The target was a DUF2254 family protein from the Bacteroidota/Chlorobiota group.

Target sequence: MKPETSTRTLEHSIHQMVEIAVRALSPGVNDPYTAISCIDNLTSTMCYLTTVKFPSKYRYNEDGDLRVIADALTYEGMLDAAFNQIRQFASGSPSVVIRLLEALITIHEFTHRPYYKRAVKIHAKMVLNMASDSFDEHNDFIDVKKRSQLIFGDGSDQ

Starting minibinder: MEILKELKEIFEEDLEELEEPKKRYSSDKGGDYSDYDYREDLEIAIPVLEVMIKVLKKSLKNS

Co-folded model of the target and the binder:
């Protein structure tokens, strides 16, 4: 039996941060400041993770024999863990939606690997799809939405 | 903000627990190194948790 793995601990830590953010967005709490603080933390975390080499799911011994096929920790999986639930609970909070989009713009700017940039692009699109009809007349959202077009407007998706 | 302070303390405890296994694995003289890939996992998780703690401290300082 393997020890409590560091990959489970990392995922658990992200889930705890997300749980606090989602609870902060609940109607009984309605504390967007706490949710934004969590988003800022997750932004820094995801920016750091762009510099990390994730271990292979294929683990070999000294002789080159395959010993383990582990559950793989991936950058895309960490983005999903960090932002999927917060996005779903943010729809009624313009300040939180704006902060999510700002977070993804920031992560995209720090991320130089094309595959990671694509993963961030997918998340930014999901935020825009969720929010665009609800906040199209909100000036601060319009400004952040325009800034986000830099993620999409360079022709890589065309 | 009290919930963020509690989370920071939980993460600090988690960090301490992760560093204990890292020391144990790096100093193991008596067995095969069958857990080599788990050491690499720890080497990722420890700095990430340190980042999360650092940012929590900053958030709590500003509140």
């Amino acid at each position: 039996m393997k020890p409590e793995t560091s990959t489970r601990t990392l995922e658990h830590s992200i889930h705890q941060m997300v749980e606090i953010a989602v609870r902060a967005l609940s109607p009984g709490v309605n504390d967007p400041y706490t949710a934004i603080s969590c988003i800022d933390n997750l932004t820094s975390t995801m920016c750091y993770l762009t510099t990390v080499k994730f271990p292979s799911k294929y683990r070999y011994n000294e002789d080159g024999d395959l010993r383990v096929i582990a559950d793989a920790l991936t950058y895309e999986g960490m983005l999903d863990a960090a932002f999927n639930q917060i996005r779903q609970f943010a729809s009624g909070s313009p300040s939180v939606v704006i902060r999510l989009l700002e977070a993804l713009i920031t992560i995209h700017e720090f991320t130089h690997r094309p595959y990671y940039k694509r993963a961030v692009k997918i998340h930014a699109k999901m935020v825009l799809n969720m929010a665009s009809d609800s906040f199209d007349e909100h000036n601060d959202f319009i400004d952040v939405k325009k800034r986000s077009q830099l993620i999409f407007g360079d022709g890589s998706d065309q | 903000m009290e919930i963020l302070k509690e989370l920071k303390e939980i993460f600090e405890e988690d960090l301490e627990e992760l560093e204990e296994p890292k020391k144990r694995y790096s100093s193991d003289k008596g067995g095969d190194y069958s857990d080599y890939d788990y050491r690499e996992d720890l080497e990722i998780a420890i700095p990430v948790l340190e980042v999360m703690i650092k940012v929590l401290k900053k958030s709590l300082k500003n509140s």

All structures and binding outcomes below are predictions from modelled interfaces, not measurements.

## Step 1

The starting binder received Leu18→Asp/Glu40→Leu/Pro47→Lys. Leu18, in helix 1, had rested on target Thr9; in helix 2, Glu40 had grazed target Pro55 and Pro47 had lain against Tyr48. The variant was predicted to bind far worse and was discarded. It could not be placed reliably on the target, so its contacts were unknown. Replacing two nonpolar contact residues with charged ones may have been costly.

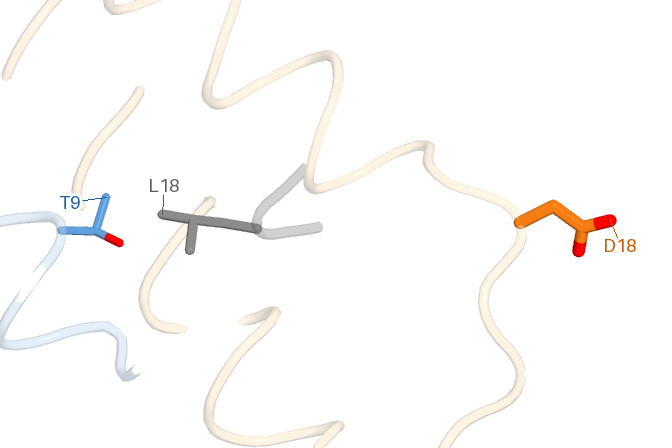
Leu18→Asp near target Thr9, overlaid on the earlier pose, with the old side chain gray, the new one orange and target residues blue. Dashes in these pictures mark polar contacts in a single prediction; the text counts only contacts that most of the models share.

## Step 2

Leu42→Ile/Pro47→Gly/Val51→Ile altered helix 2, where Leu42 had met target Ser6, Pro47 had met Tyr48, and Val51 had met Ser44 and Tyr48. Predicted affinity rose, and this became the parent sequence. Ile42 and Gly47 made only marginal contact, while Ile51 kept both partners. Binder Val48 gained target Thr45, and binder Asp37 formed a backbone hydrogen bond with Tyr60. Removing a mid-helix proline may have let the helix settle better, although no edit was isolated.

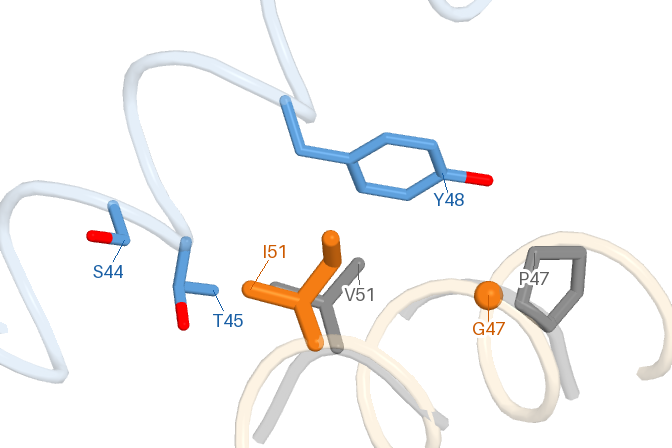
Val51→Ile and Pro47→Gly with target Ser44, Thr45 and Tyr48.

## Step 3

Asp35→Gln/Ala45→Gln changed two helix 2 residues. Asp35 had brushed target Asn61 and Arg67, and Ala45 had no consistent partner. The variant was predicted to bind about as well, and the parent sequence was retained. Gln35 remained peripheral, while Gln45 reached target Thr9. That contact apparently added little, or was offset by binder Tyr36 leaving target Pro3.

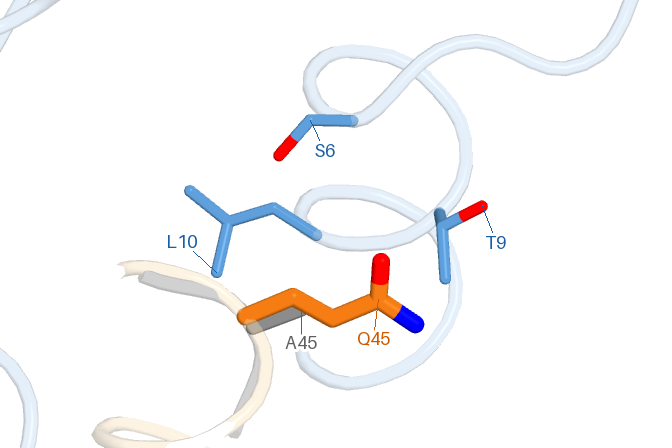
Ala45→Gln with target Ser6, Thr9 and Leu10.

## Step 4

Next came Tyr36→Glu/Asp41→Trp/Met52→Gln, all in helix 2. Tyr36 had contacted target Pro3, Arg59, Arg67 and Val68, and Asp41 had formed a salt bridge with Arg59. Met52 had nestled among target Ser13, Ile14, Met17, Asn41 and Thr45.

Predicted affinity was essentially unchanged, and the edits were dropped. Glu36 had no lasting contact. Gln52 kept target Asn41 and hydrogen-bonded to Ser13 but lost the hydrophobic partners. Trp41 spread across target Thr7, Leu10, Phe54, Pro55 and Leu73, and binder Asp37 took over the salt bridge. These gains plausibly balanced the losses.

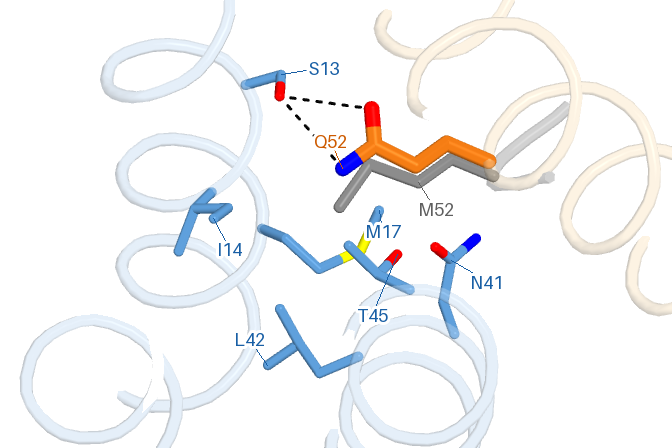
Met52→Gln with target Ser13, Ile14, Met17, Asn41 and Thr45.

## Step 5

Tyr38→Glu/Asp41→Trp/Val55→Asn replaced helix 2 residues that had engaged target Pro3, Arg59 and Asn41, respectively. The variant was expected to be neither a stronger nor a weaker binder and was not kept. Trp41 covered the same largely nonpolar patch, Glu38 hydrogen-bonded to target Ser6, and Asn55 to Ser44. These gains may only have repaid the lost salt bridge and tyrosine packing.

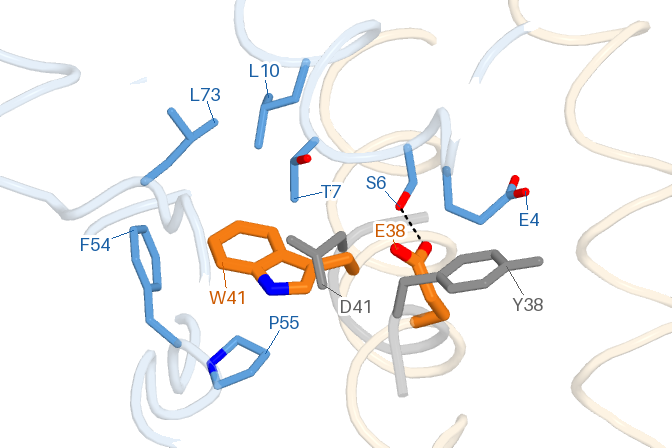
Asp41→Trp and Tyr38→Glu with target Glu4, Ser6, Thr7, Leu10, Phe54, Pro55 and Leu73.

## Step 6

Gly31→Arg/Tyr38→Val/Asp41→Ile combined a loop position lacking stable contacts with the helix 2 partners of target Pro3 and Arg59. Predicted affinity again held level, and the parent sequence stayed. Arg31 found no partner, Val38 skimmed target Ser6, and Ile41 leaned on Ser6 and Pro55. The salt bridge at binder position 41 thus appeared dispensable in this background, perhaps because nonpolar packing could substitute.

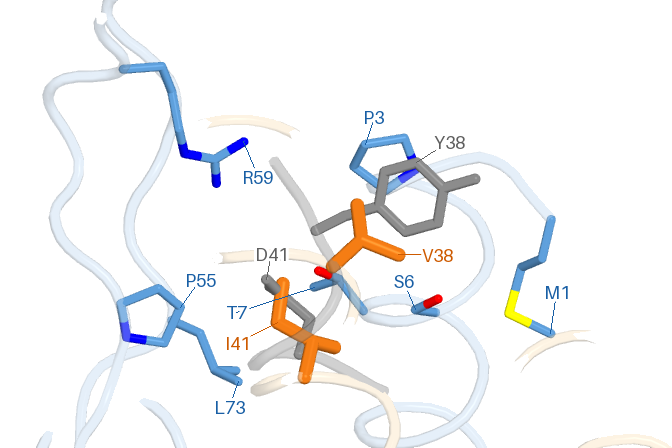
Asp41→Ile and Tyr38→Val with target Pro3, Ser6, Pro55 and Arg59.

## Step 7

Leu7→Glu/Val48→Ala/Leu56→Tyr involved both helices. Leu7 had lain against target Gln16, Met17 and Ile20, Val48 against Leu10, Thr45, Tyr48 and Leu49, and Leu56 against Met17. The result was expected to be a much weaker binder and was set aside. No dependable binding position emerged. A charge facing hydrophobic residues and a cavity left by alanine were both plausible causes.

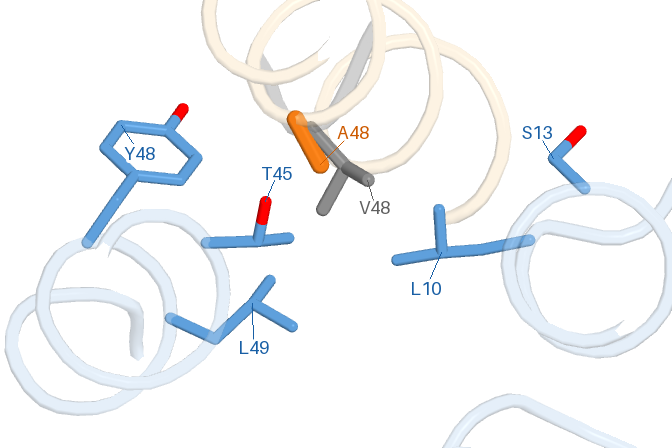
Val48→Ala with target Leu10, Thr45, Tyr48 and Leu49.

## Step 8

In Leu4→Phe/Asp35→Leu/Leu49→His, the helix 1 residue Leu4 had contacted target Thr34. In helix 2, Asp35 had only skirted target Asn61 and Arg67, and Leu49 had grazed Ser13. This variant was predicted to bind better and became the parent sequence.

Phe4 reached target Ile20, Ser37 and Cys38 as well as Thr34, suggesting that the ring filled space leucine had left open. His49 lay against target Thr9 and hydrogen-bonded to Ser13, a suitable match for these hydroxyl side chains. Leu35 met target Pro3, and binder Asp37 gained a salt bridge with Arg67. The individual contributions were not separated.

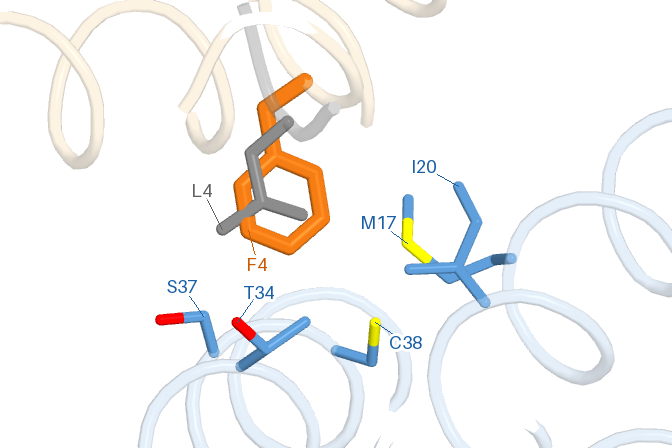
Leu4→Phe with target Met17, Ile20, Thr34, Ser37 and Cys38.

## Step 9

Leu7→Asp/Asp28→Phe/Ile44→Tyr followed. Leu7 had covered target Gln16, Met17 and Ile20. Loop residue Asp28 had contacted target Asn61 and hydrogen-bonded to the backbone of the like-charged Glu62, while Ile44 in helix 2 had touched Val52 and Pro55. Predicted affinity fell sharply, and the variant was dropped. Its placement was too uncertain to assign contacts. An acid at binder position 7 was again suspect, though tyrosine might also have crowded position 44.

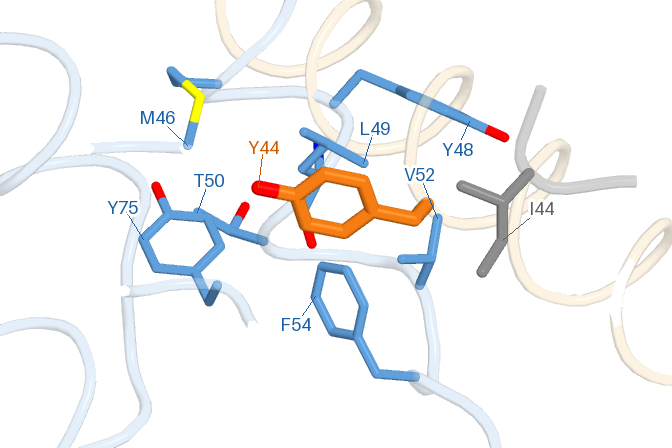
Ile44→Tyr, overlaid on the earlier pose, with target Tyr48, Leu49, Val52 and Phe54.

## Step 10

Ile10→Thr/Leu35→Ala shortened a helix 1 residue at the edge of target Gln16 and the helix 2 residue resting on Pro3. The variant was expected to be a stronger binder and was carried forward as the parent sequence. Both new side chains made only glancing contact, so local packing did not explain the gain. Elsewhere, binder Glu17 and Glu20 engaged target Met1, the Gly31 backbone hydrogen-bonded to Arg67, and binder Asp28 moved away from Glu62. Smaller side chains may have allowed this adjustment.

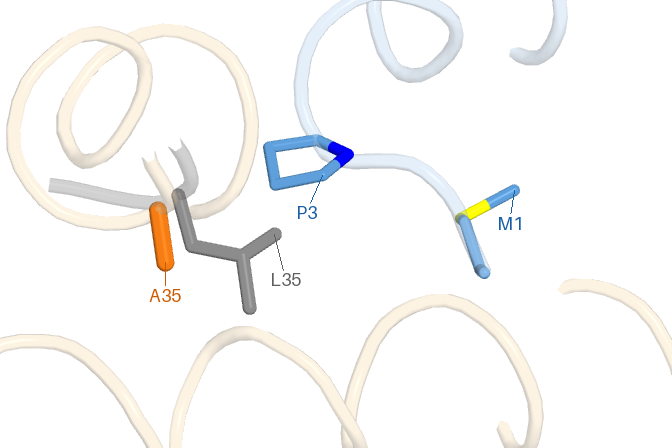
Leu35→Ala with target Met1 and Pro3.

## Step 11

Phe11→Leu/Tyr38→Asn/Ile42→Met was tested next. Phe11 in helix 1 had touched target Ser13. In helix 2, Tyr38 now spanned target Pro3, Glu4, Val68 and Ala70, and Ile42 sat on Pro3. The variant was predicted to bind much worse and was not adopted. Leu11 kept target Ser13 and Met42 shifted to Ser6, but Asn38 made only faint contacts. Losing the ring was a likely cost, since Tyr38 had more partners than when its replacement was tolerated in steps 5 and 6.

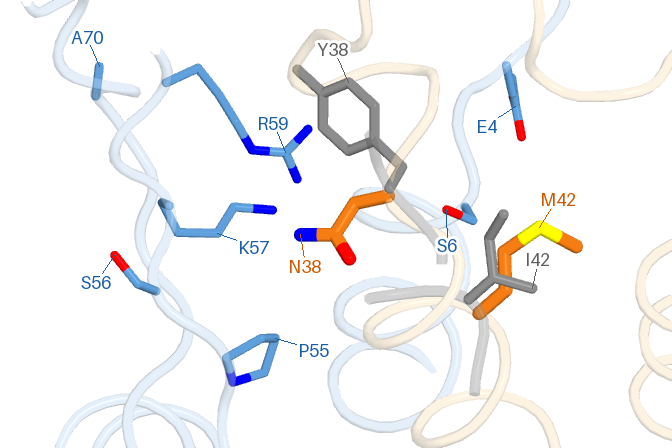
Tyr38→Asn and Ile42→Met with target Glu4, Ser6, Pro55, Arg59 and Ala70.

## Step 12

Phe11→Leu/Ile44→Met changed the helix 1 partner of target Ser13 and the helix 2 partner of Val52 and Leu73. Predicted affinity barely moved, so the parent sequence remained. Leu11 preserved its contact, and flexible Met44 extended among target Leu10, Leu49, Val52, Phe54 and Pro55, while binder Met52 lost Ile14. Unless Met44 masked a penalty, Leu11 was probably not the main cause of the decline in step 11.

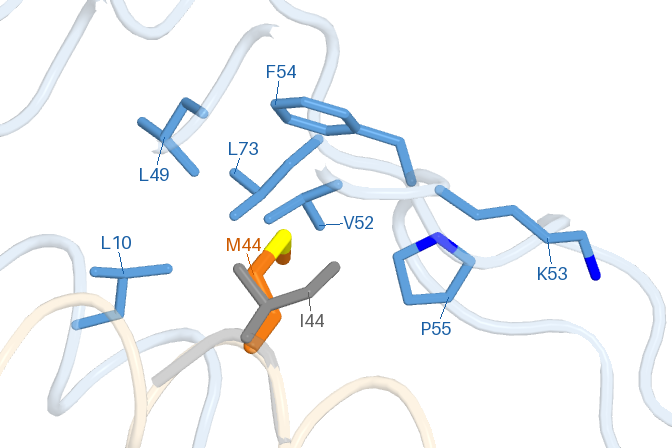
Ile44→Met with target Leu10, Leu49, Val52, Phe54, Pro55 and Leu73.

## Step 13

The edits were Phe4→Tyr/Tyr38→Phe/Glu40→Pro. Phe4 had fitted among target Ile20, Thr34, Ser37 and Cys38, Tyr38 had spanned Pro3, Glu4, Val68 and Ala70, and Glu40 had rested on Pro55. A far weaker binder was predicted, and the edits were abandoned. Tyr4 retained only target Thr34, Phe38 touched Pro3 and Arg59, and Pro40 stayed on Pro55. The added hydroxyl may have fitted poorly at binder position 4, and proline, which lacks a backbone NH, may have distorted helix 2.

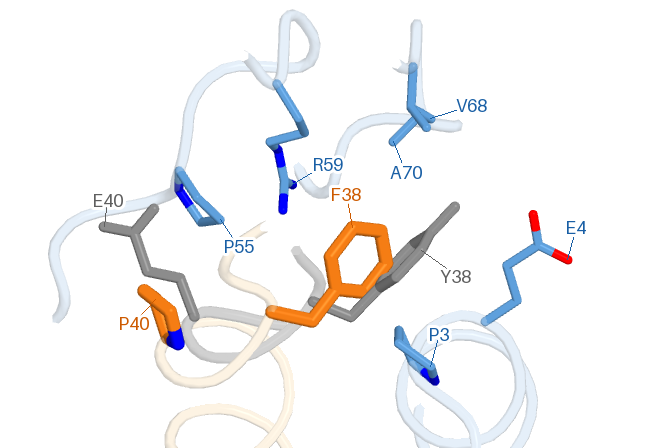
Tyr38→Phe and Glu40→Pro with target Pro3, Glu4, Pro55, Arg59, Val68 and Ala70.

## Step 14

Leu7→Glu/Ile42→Arg/Leu56→Tyr replaced the binder residues lying on target Gln16, Met17 and Ile20 (Leu7), Pro3 (Ile42) and Met17 (Leu56). Predicted affinity fell steeply, leaving the parent sequence in place. Glu7 kept target Ile20 and formed a salt bridge with Arg23, while Arg42 and Tyr56 scarcely reached the target. The new ion pair apparently could not replace the packing of both leucines on target Met17.

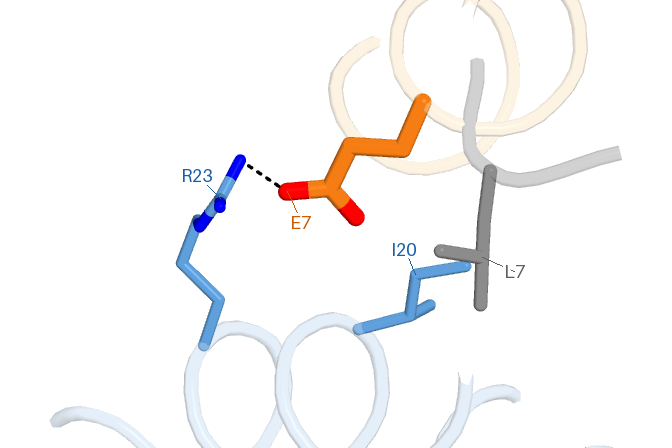
Leu7→Glu with target Ile20 and Arg23, the old binder overlaid on the new pose.

## Step 15

Ile3→Met/Asp41→Glu made conservative changes. Ile3 in helix 1 had contacted target Ile20, and Asp41 had made a hydrogen bond to Thr7 and a salt bridge with Arg59. The variant was predicted to bind worse and was discarded. Both replacements kept those interactions, which therefore did not explain the outcome. A small shift may have mattered, as binder Glu17 and Glu20 left target Met1 and binder Lys29 lost its salt bridge with Glu62.

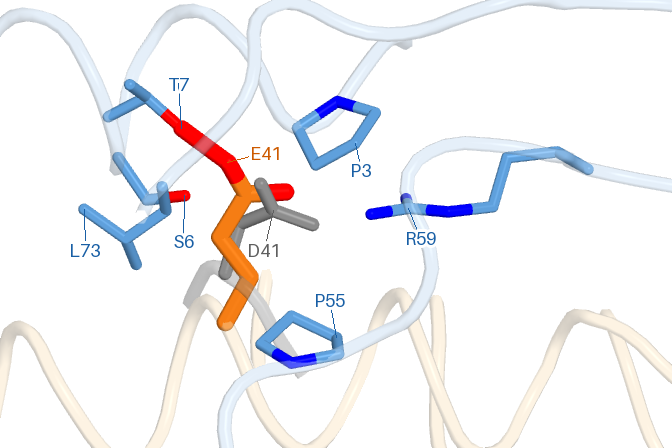
Asp41→Glu with target Thr7, Pro55 and Arg59.

## Step 16

Leu7→Met/Tyr33→Gln/Ile51→Ser touched both helices and the loop. Leu7 had met target Gln16, Met17 and Ile20, Tyr33 had met Glu4 and Val68, and Ile51 had met Ser44 and Tyr48. The variant was expected to be a far weaker binder and was not retained. Met7 kept target Met17 and Ile20, but Gln33 disengaged and Ser51 made only slight contact. Lost packing at these two polar replacements offered a plausible explanation, although methionine could also have contributed.

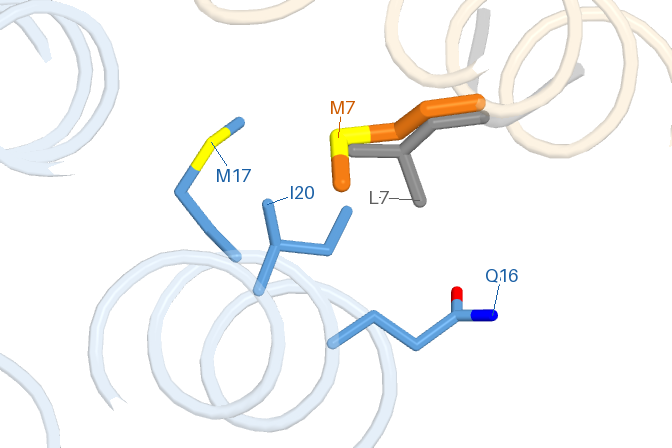
Leu7→Met with target Gln16, Met17 and Ile20.

## Final design and target preferences

The best design came from step 10 and was predicted to bind far better than the starting binder, with a confidently modelled interface. It carried Leu4→Phe/Ile10→Thr/Asp35→Ala/Leu42→Ile/Pro47→Gly/Leu49→His/Val51→Ile.

Final sequence: MEIFKELKETFEEDLEELEEPKKRYSSDKGGDYSAYDYREDIEIAIGVHEIMIKVLKKSLKNS

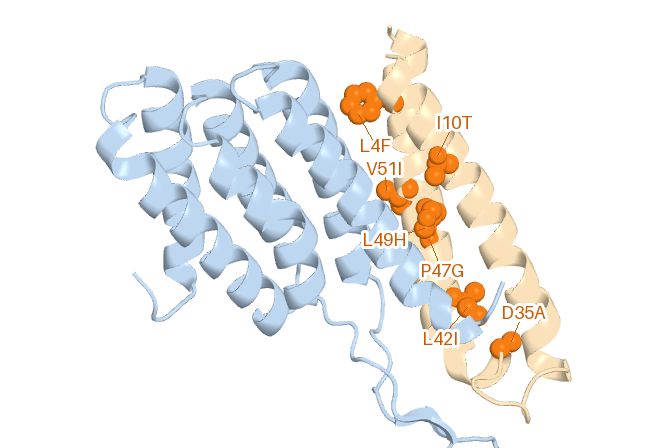
The final complex, with the target pale blue, the binder pale orange and side chains that differ from the start as orange spheres.

The predictions favored a hydrophobic face built from both binder helices, though edits were always tested in groups. Binder Ile3, Phe4, Leu7, Met52 and Leu56 covered the surface around target Met17 and Ile20, with phenylalanine reaching Thr34 and Cys38. Aliphatic side chains at binder positions 44, 48 and 51 suited the region of target Leu10, Tyr48, Leu49 and Val52.

Around this core, the models favored binder His49 as a hydrogen-bonding partner for target Ser13, Tyr33 and Tyr38 against target Glu4 and Val68, and Asp37 and Asp41 opposite target Arg67 and Arg59. Small residues were accommodated at binder positions 10, 35 and 47, and position 41 tolerated nonpolar replacements in an earlier parent sequence.

The predictions argued against replacing binder Leu7, especially with an acid. They also disfavored combinations that shrank Val48 or Ile51, put tyrosine at positions 4 or 56, removed the Tyr33 or Tyr38 ring from the final design, or introduced proline into helix 2.